Q: The target is an HTH lysR-type domain-containing protein from a Thorarchaeota archaeon, and the binder is a nanobody.

Target sequence: MEIVRSLRPRWKLWLEKSGVYVFGLGAYTLLRAIQKTGSLSEGARLAGMSYRYAWGVVRKIEKQLGVKLIETHRGGAVGGGGATVTEAALELMSVFSKIGDEFERVAARTFPRD

Starting nanobody: EVQLQASGGGLVQAGGSLRLSCAASGRTSTILAMAWFRQAPGKEREFVTAISRYGVSKSYTDSVKGRFTISRDNAKNTVYLEMNSLKPEDTAVYYCATDKDLGHAIDIFPLFIDYWGQGTQVTVSS

Modelled complex:
Amino acid sequence: MEIVRSLRPRWKLWLEKSGVYVFGLGAYTLLRAIQKTGSLSEGARLAGMSYRYAWGVVRKIEKQLGVKLIETHRGGAVGGGGATVTEAALELMSVFSKIGDEFERVAARTFPRD
Amino acid sequence: EVQLQASGGGLVQAGGSLRLSCAASGRTSTILAMAWFRQAPGKEREFVTAISRYGVSKSYTDSVKGRFTISRDNAKNTVYLEMNSLKPEDTAVYYCATDKDLGHAIDIFPLFIDYWGQGTQVTVSS
Repeated sequence: MEIVRSLRPRWKLWLEKSGVYVFGLGAYTLLRAIQKTGSLSEGARLAGMSYRYAWGVVRKIEKQLGVKLIETHRGGAVGGGGATVTEAALELMSVFSKIGDEFERVAARTFPRD
Repeated sequence: EVQLQASGGGLVQAGGSLRLSCAASGRTSTILAMAWFRQAPGKEREFVTAISRYGVSKSYTDSVKGRFTISRDNAKNTVYLEMNSLKPEDTAVYYCATDKDLGHAIDIFPLFIDYWGQGTQVTVSS
């Protein structure tokens, strides 16, 4: 159908627990930024969040899932000290990215270009 | 380990067109999203456009919307940038870039670049 060939799908992806929102693109972006920078403060800045808001995002998910997502430690040249993402955080990020890639693959198959 | 080579730059008059290519080599199975950045003399490198792994999603900075088109040919591991209606303000070294972990979330892609290609010069005369 000619009209459909001019369209490209977009979608939003998030993970829920028992019908309650837990983890979406914002949380993914924050954790990825912490992973790359080694700092919650710098990671929050990179992700476009205040330090307080970023901490709240992490703590809420930790409470909902009963696991730690970051481990903080002394250090770093910038406030907030050092931080590393946990194995639980890595699993969430991996599942989120994998599902997103599958949506991309299906969309590409459904909307091919010549 | 990924190597990116941008090519296709040159000198063109305002209003003209150019097509840039970015060929990827090495462990190309890890290349997901691809982007173009540019750096004008005396300025910071800035984001221009990005394309998702399978080309479903594309993003453009406002100043190039409607004039530039990004595309990819995954069989050739190559991304293209068609630049039309070129302006002197588009004069810059153009770089292709990628992140080995992101293939679909191109809205956040400019934040997480793992590999940079060598640039190609684009000069637009008035």

How does it sit?

A: All structures and outcomes here are predictions, with no measured affinities behind them. Numbering is sequential along each chain, and swaps are always in the binder. CDR2 gathers around target Glu104. CDR3 lies along the helix bearing target Leu25, Tyr28, Arg32 and Lys36, and also reaches target Ser97 and Arg10.

Q: What does K58Q+F112Q do?

A: Binder Lys58 has no lasting contact, while Phe112 rests on target Thr29, Arg32, Ala33 and Lys36. The mutant ranks worse, and its position on the target is uncertain. Polar glutamine may be a poor cover for that helix face.

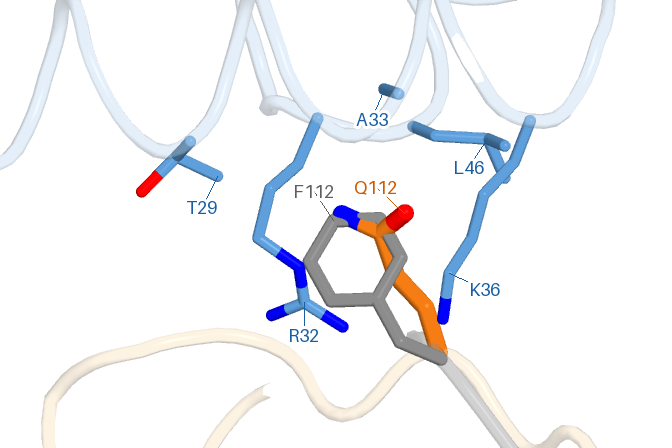
F112Q beside target Thr29, Arg32, Ala33 and Lys36, with the old side chain gray, the new orange and target residues blue. The close-ups each come from a single predicted structure, whose polar contacts are dashed; the text follows the consensus of the predictions, so the two can differ.

Q: And D101G+A105Y?

A: Binder Asp101 forms a salt bridge with target Arg32, and Ala105 grazes target Leu25. The pair is predicted to boost binding and becomes the parent, the design that later swaps build on. The binder shifts, its Tyr105 packing against target Leu25 and its His104 against target Trp11. Added nonpolar contact and glycine's flexibility may outweigh the lost bridge.

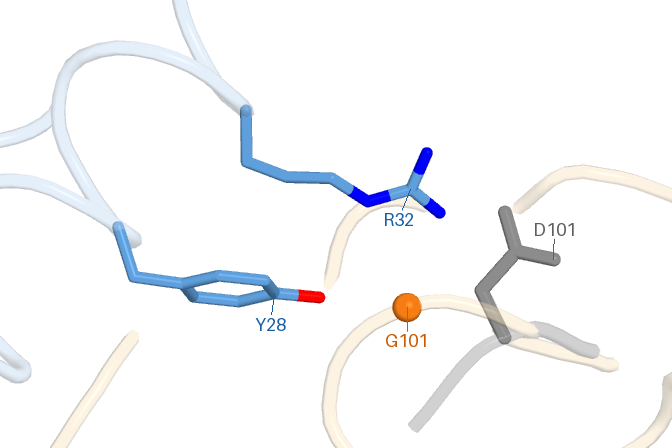
D101G with target Tyr28 and Arg32.

Q: What about S52K+G101L?

A: Binder Ser52 hydrogen-bonds to target Glu104, and Gly101 skims target Tyr28, Arg32 and Ser97. Predicted affinity is lower. Leucine packs against target Tyr28 and Arg32 and lysine pairs with Glu104, but binder Tyr54 and Val56 lose their backbone hydrogen bonds to that glutamate. One salt bridge may not repay them.

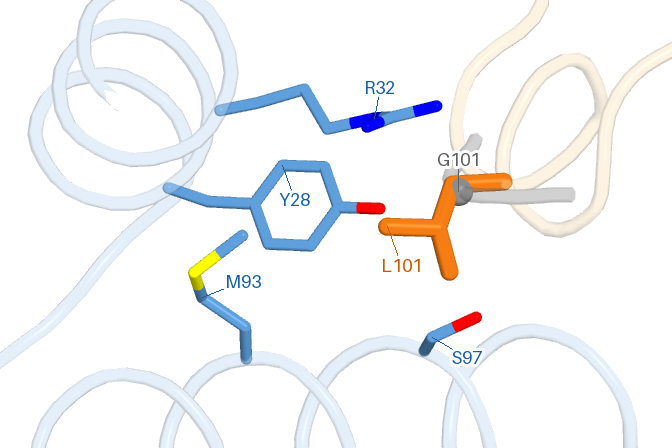
G101L with target Tyr28, Arg32, Met93 and Ser97.

Q: How does S57G+G103Y+F109N+P110G fare?

A: Binder Ser57 and Gly103 brush target Glu104, Phe109 lies on target Leu25 and Thr29, and Pro110 grazes target Leu46. This mutant is less likely to bind, by the model. Tyrosine reaches target Leu25 and Phe96, but the phenylalanine's packing goes, as does binder Asp107's bridge to target Arg10. No single swap can be blamed.

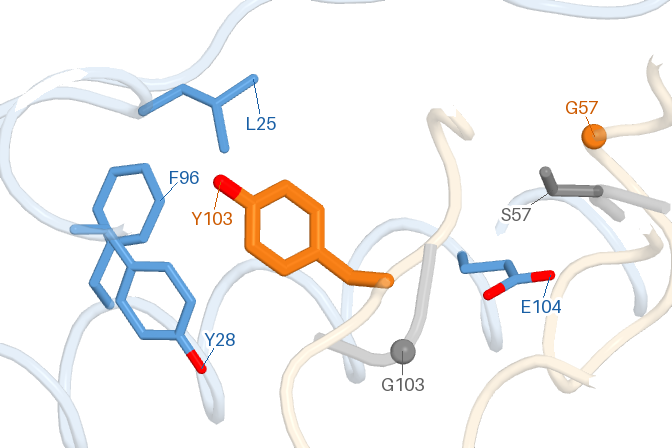
G103Y and S57G with target Leu25, Tyr28, Phe96 and Glu104.

Q: And G101W+F112L?

A: Binder Gly101 makes only glancing contact, while Phe112 covers target Arg32, Ala33, Lys36 and Leu46. Predicted affinity is about unchanged, so the parent stays. Tryptophan lies against target Tyr28, Arg32, Gln35 and Met93. Leucine keeps most of the phenylalanine's contacts, suggesting that a nonpolar side chain can serve there without a ring.

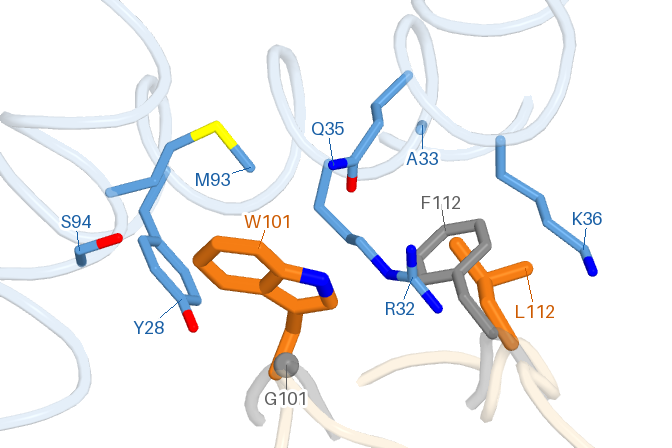
F112L and G101W with target Tyr28, Arg32, Ala33, Gln35, Lys36 and Met93.

Q: What comes of R53E+Y54R+G103L+D107W?

A: Binder Arg53 and Asp107 form salt bridges with target Asp101 and Arg10, respectively. Binder Tyr54 lies across target Asp101, Glu104 and Arg105, and Gly103 skims that glutamate. The mutant ranks far worse, with no reliable placement. Like charges may repel, since glutamate would face target Asp101 and arginine would face target Arg105.

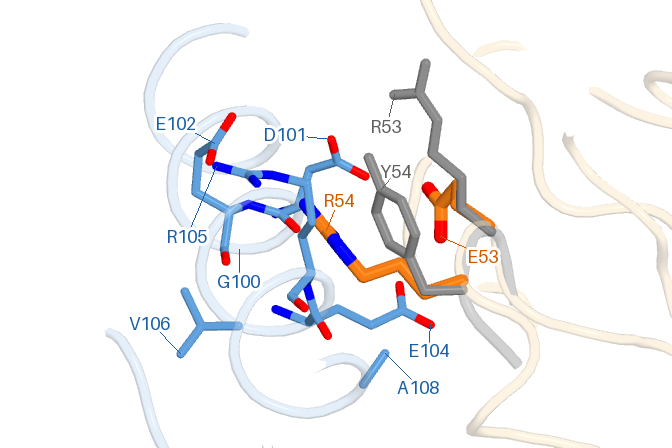
Y54R and R53E laid onto the parent's pose, near target Asp101, Glu104 and Arg105.

Q: What about S52N+S57T?

A: Binder Ser52 hydrogen-bonds to target Glu104, which Ser57 only brushes. The swaps are predicted to diminish binding. Asparagine keeps the hydrogen bond and threonine adds one to target Arg113, yet binder Tyr54 and Val56 again lose their backbone hold on the glutamate. Position 52 may need serine's small size.

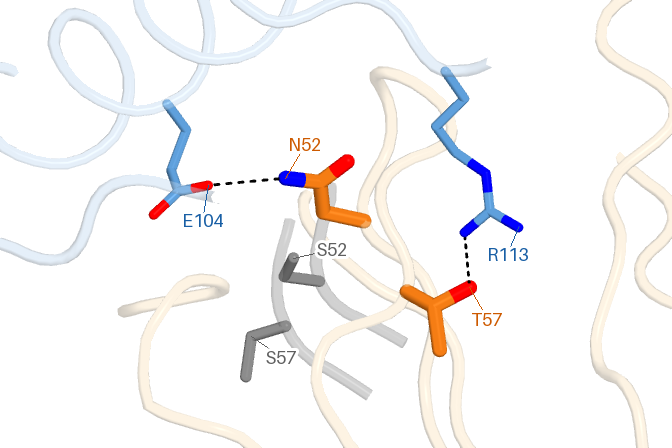
S52N and S57T with target Glu104 and Arg113.

Q: And R53F+D99E+Y105L+F109M?

A: Binder Arg53 pairs with target Asp101, and binder Asp99 with target Arg32. Binder Tyr105 and Phe109 both touch target Leu25. The mutant ranks about level and is not kept. In a shifted pose, glutamate preserves the Arg32 bridge and leucine covers target Leu25 and Tyr28, while positions 53 and 109 lose their hold. Gains and losses may cancel.

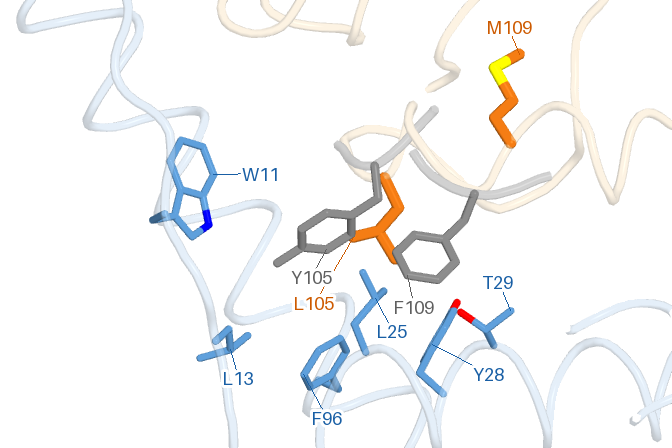
Y105L and F109M with target Leu25, Tyr28, Thr29 and Phe96.

Q: How does Y54N+L102W do?

A: Binder Tyr54 spans target Asp101, Glu104 and Arg105, and Leu102 leans on target Tyr28. Predicted affinity is far lower, and no dependable pose emerges. Asparagine may cover too little, tryptophan may crowd its site, or both.

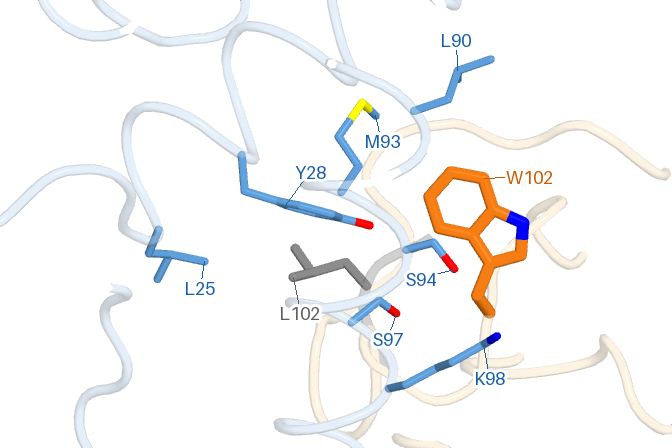
L102W laid onto the parent's pose, near target Leu25, Tyr28, Met93 and Ser97.

Q: And L32I+K100N?

A: Binder Leu32 grazes target Ser97 and Asp101, and binder Lys100 grazes target Arg32. The model finds binding about equally likely, and the parent stays. Both replacements also make only faint contact, which probably explains the tie.

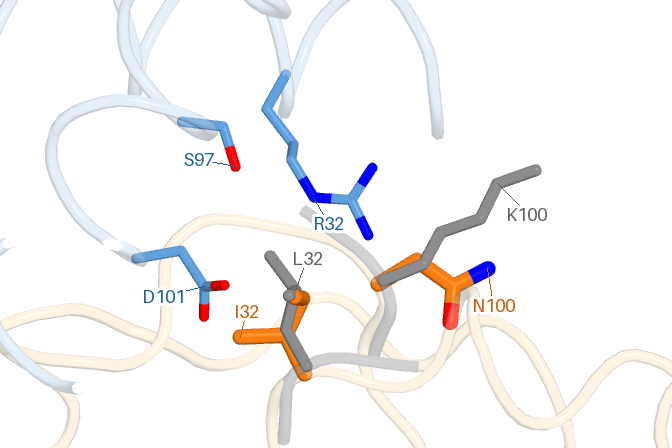
L32I and K100N with target Arg32, Ser97 and Asp101.

Q: What happens with Y54I+F109Y?

A: Binder Tyr54 hydrogen-bonds to target Asp101 and packs against Glu104 and Arg105, while binder Phe109 touches target Leu25 and Thr29. This ranks far worse, without a trustworthy pose. Branched isoleucine probably cannot replace a flat ring, though the hydroxyl added at 109 could contribute.

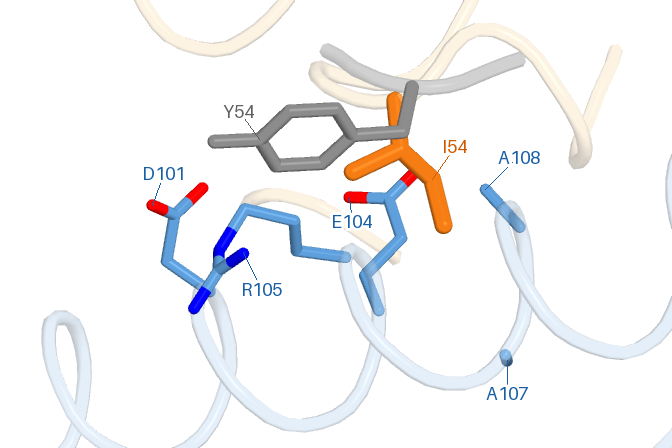
Y54I laid onto the parent's pose, near target Asp101, Glu104 and Arg105.

Q: What about Y54W+S57Q+K58L+F109I?

A: Binder Tyr54 and Phe109 start with those same contacts. Binder Ser57 skims target Glu104, and Lys58 sits near the like charge of target Arg113. Predicted affinity hardly moves, so the parent stays. Glutamine and leucine reach the target loop from Arg8 to Trp11, while isoleucine makes no lasting contact. Tryptophan retains most of tyrosine's interactions, suggesting that 54 favors an aromatic ring able to donate a hydrogen bond.

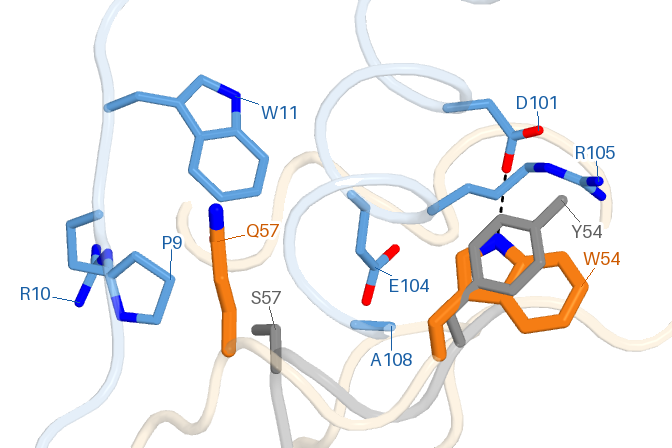
Y54W and S57Q with target Arg10, Trp11, Asp101, Glu104 and Arg105.

Q: And V56K+D107Y?

A: Binder Val56 sits against target Glu104 and Ala108, and binder Asp107 pairs with target Arg10. The mutant is less likely to bind, by the model. Lysine keeps valine's contacts and bridges to target Asp114, but tyrosine finds no partner and binder Phe109 leaves target Leu25. A bridge to the probably mobile chain end may be weak compensation.

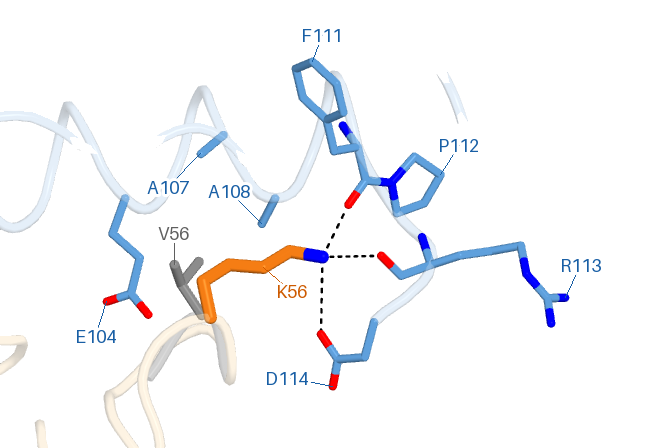
V56K with target Glu104, Ala108, Phe111, Arg113 and Asp114.

Q: How about G103H+F112Y?

A: Binder Gly103 brushes target Glu104, and Phe112 covers target Arg32, Ala33, Lys36 and Leu46. Predicted affinity falls. Histidine has no stable contact, tyrosine keeps only target Lys36, and binder Leu102 comes off target Tyr28. Either bulk at 103 or a hydroxyl at 112 could unseat CDR3.

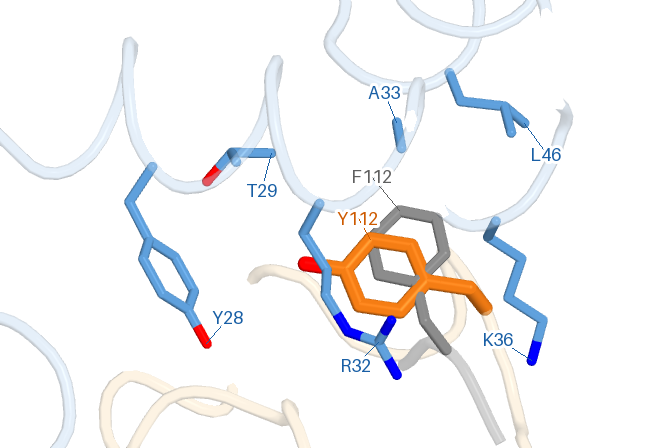
F112Y with target Arg32, Ala33, Lys36 and Leu46.

Q: What does H104W+P110R do?

A: Binder His104 rests on target Trp11, and Pro110 just reaches target Leu46. This mutant ranks better and becomes the parent. Tryptophan nestles among target Trp11, Leu13, Phe96, Ser97, Gly100 and Glu104, while arginine has no lasting contact. Filling that largely nonpolar pocket is the likely gain, even though the bridge to target Arg10 is lost.

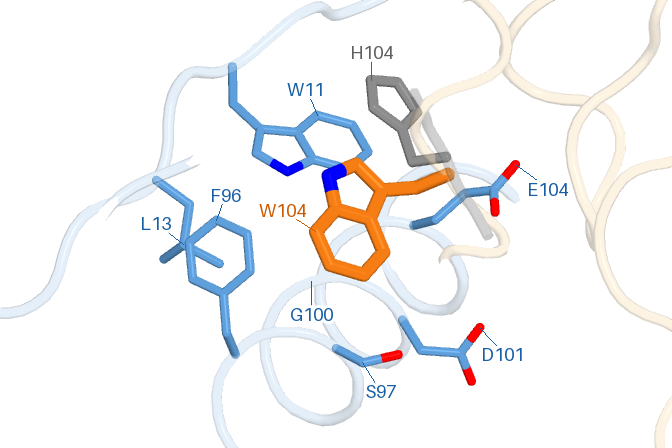
H104W with target Trp11, Leu13, Phe96, Ser97, Gly100 and Glu104.

Q: And L32K+K58T+I106V+I113V?

A: Binder Leu32 and Ile106 have no stable contacts, while Lys58 and Ile113 graze target Arg113 and Lys36, respectively. The swaps are predicted to boost binding and are carried forward. Binder Lys32 hydrogen-bonds to target Ser97 and forms a salt bridge with target Asp101. The other new side chains touch little, so that charge pairing is the likeliest cause, though it is not isolated.

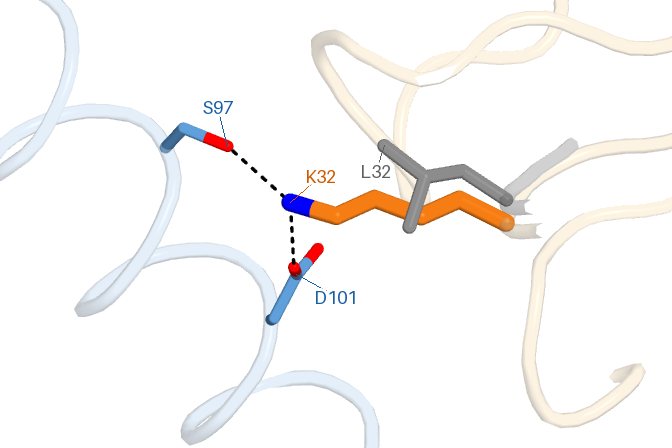
L32K with target Ser97 and Asp101.

Q: What about K32S+W104Y?

A: Binder Lys32 holds target Ser97 and Asp101, and binder Trp104 fills the pocket by target Trp11. Predicted affinity is much lower. Serine makes no lasting contact, and tyrosine misses target Leu13, Phe96 and Ser97. Both are probably too small for their sites.

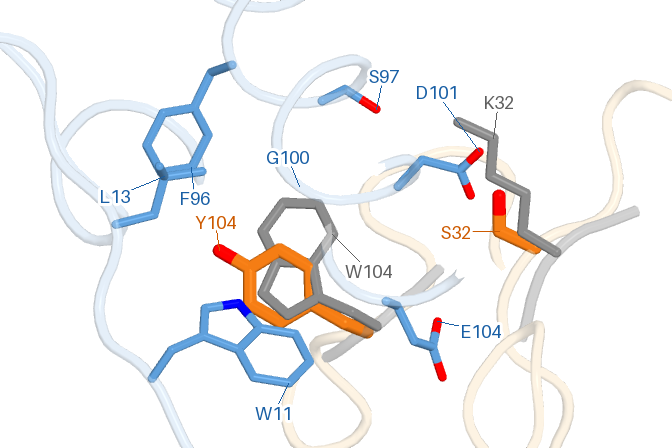
W104Y and K32S with target Trp11, Leu13, Phe96, Ser97 and Asp101.

Q: And K32T+W104Y?

A: The same binder lysine and tryptophan are replaced, with the same starting contacts. The mutant ranks worse, so the parent stays. Threonine also lacks a partner, and tyrosine again fills only part of the pocket. The drop is smaller than with serine, which the contacts do not clearly explain.

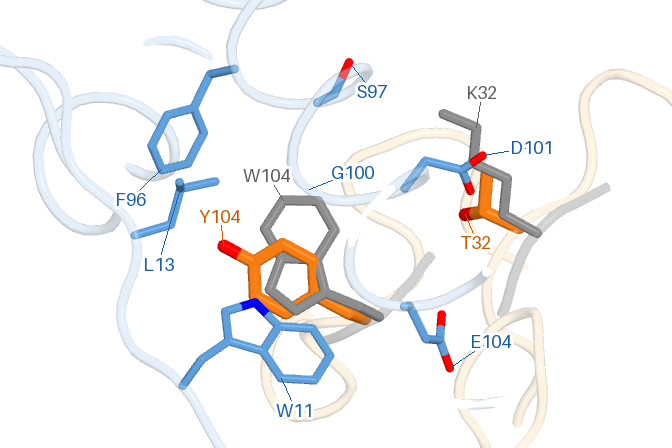
W104Y and K32T with target Trp11, Leu13, Phe96, Ser97 and Asp101.

Q: Which design is best overall?

A: The one carrying L32K+K58T+D101G+H104W+A105Y+I106V+P110R+I113V. It ranks far better than the start, and its predicted interface is confident.

Final sequence: EVQLQASGGGLVQAGGSLRLSCAASGRTSTIKAMAWFRQAPGKEREFVTAISRYGVSTSYTDSVKGRFTISRDNAKNTVYLEMNSLKPEDTAVYYCATDKGLGWYVDIFRLFVDYWGQGTQVTVSS

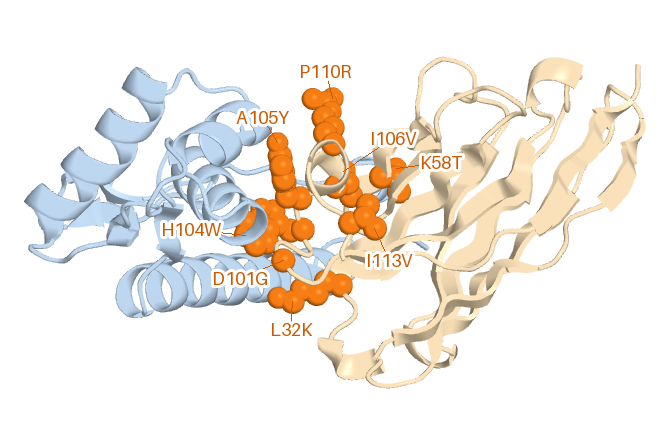
The final complex, with the target pale blue, the binder pale orange and side chains that differ from the start as orange spheres.

Q: What does this target want from a binder?

A: The predictions favor tryptophan at binder 104, in the pocket lined by target Trp11, Leu13 and Phe96, and lysine at binder 32, facing target Asp101. Around target Glu104, they favor a small serine at binder 52, tyrosine or tryptophan at 54, and intact CDR2 backbone hydrogen bonds.

Along the helix from target Leu25 to Lys36, they favor leucine at binder 102, tyrosine or leucine at 105, phenylalanine or leucine at 112, and an acid at 99 to meet target Arg32. Glycine suits binder 101 and 103.

They disfavor enlarging binder 52 or 103, losing the ring at 54, adding polarity at 112, putting aromatics at 107, and shrinking 32 and 104 together. Since every mutant combines swaps, each preference is an inference.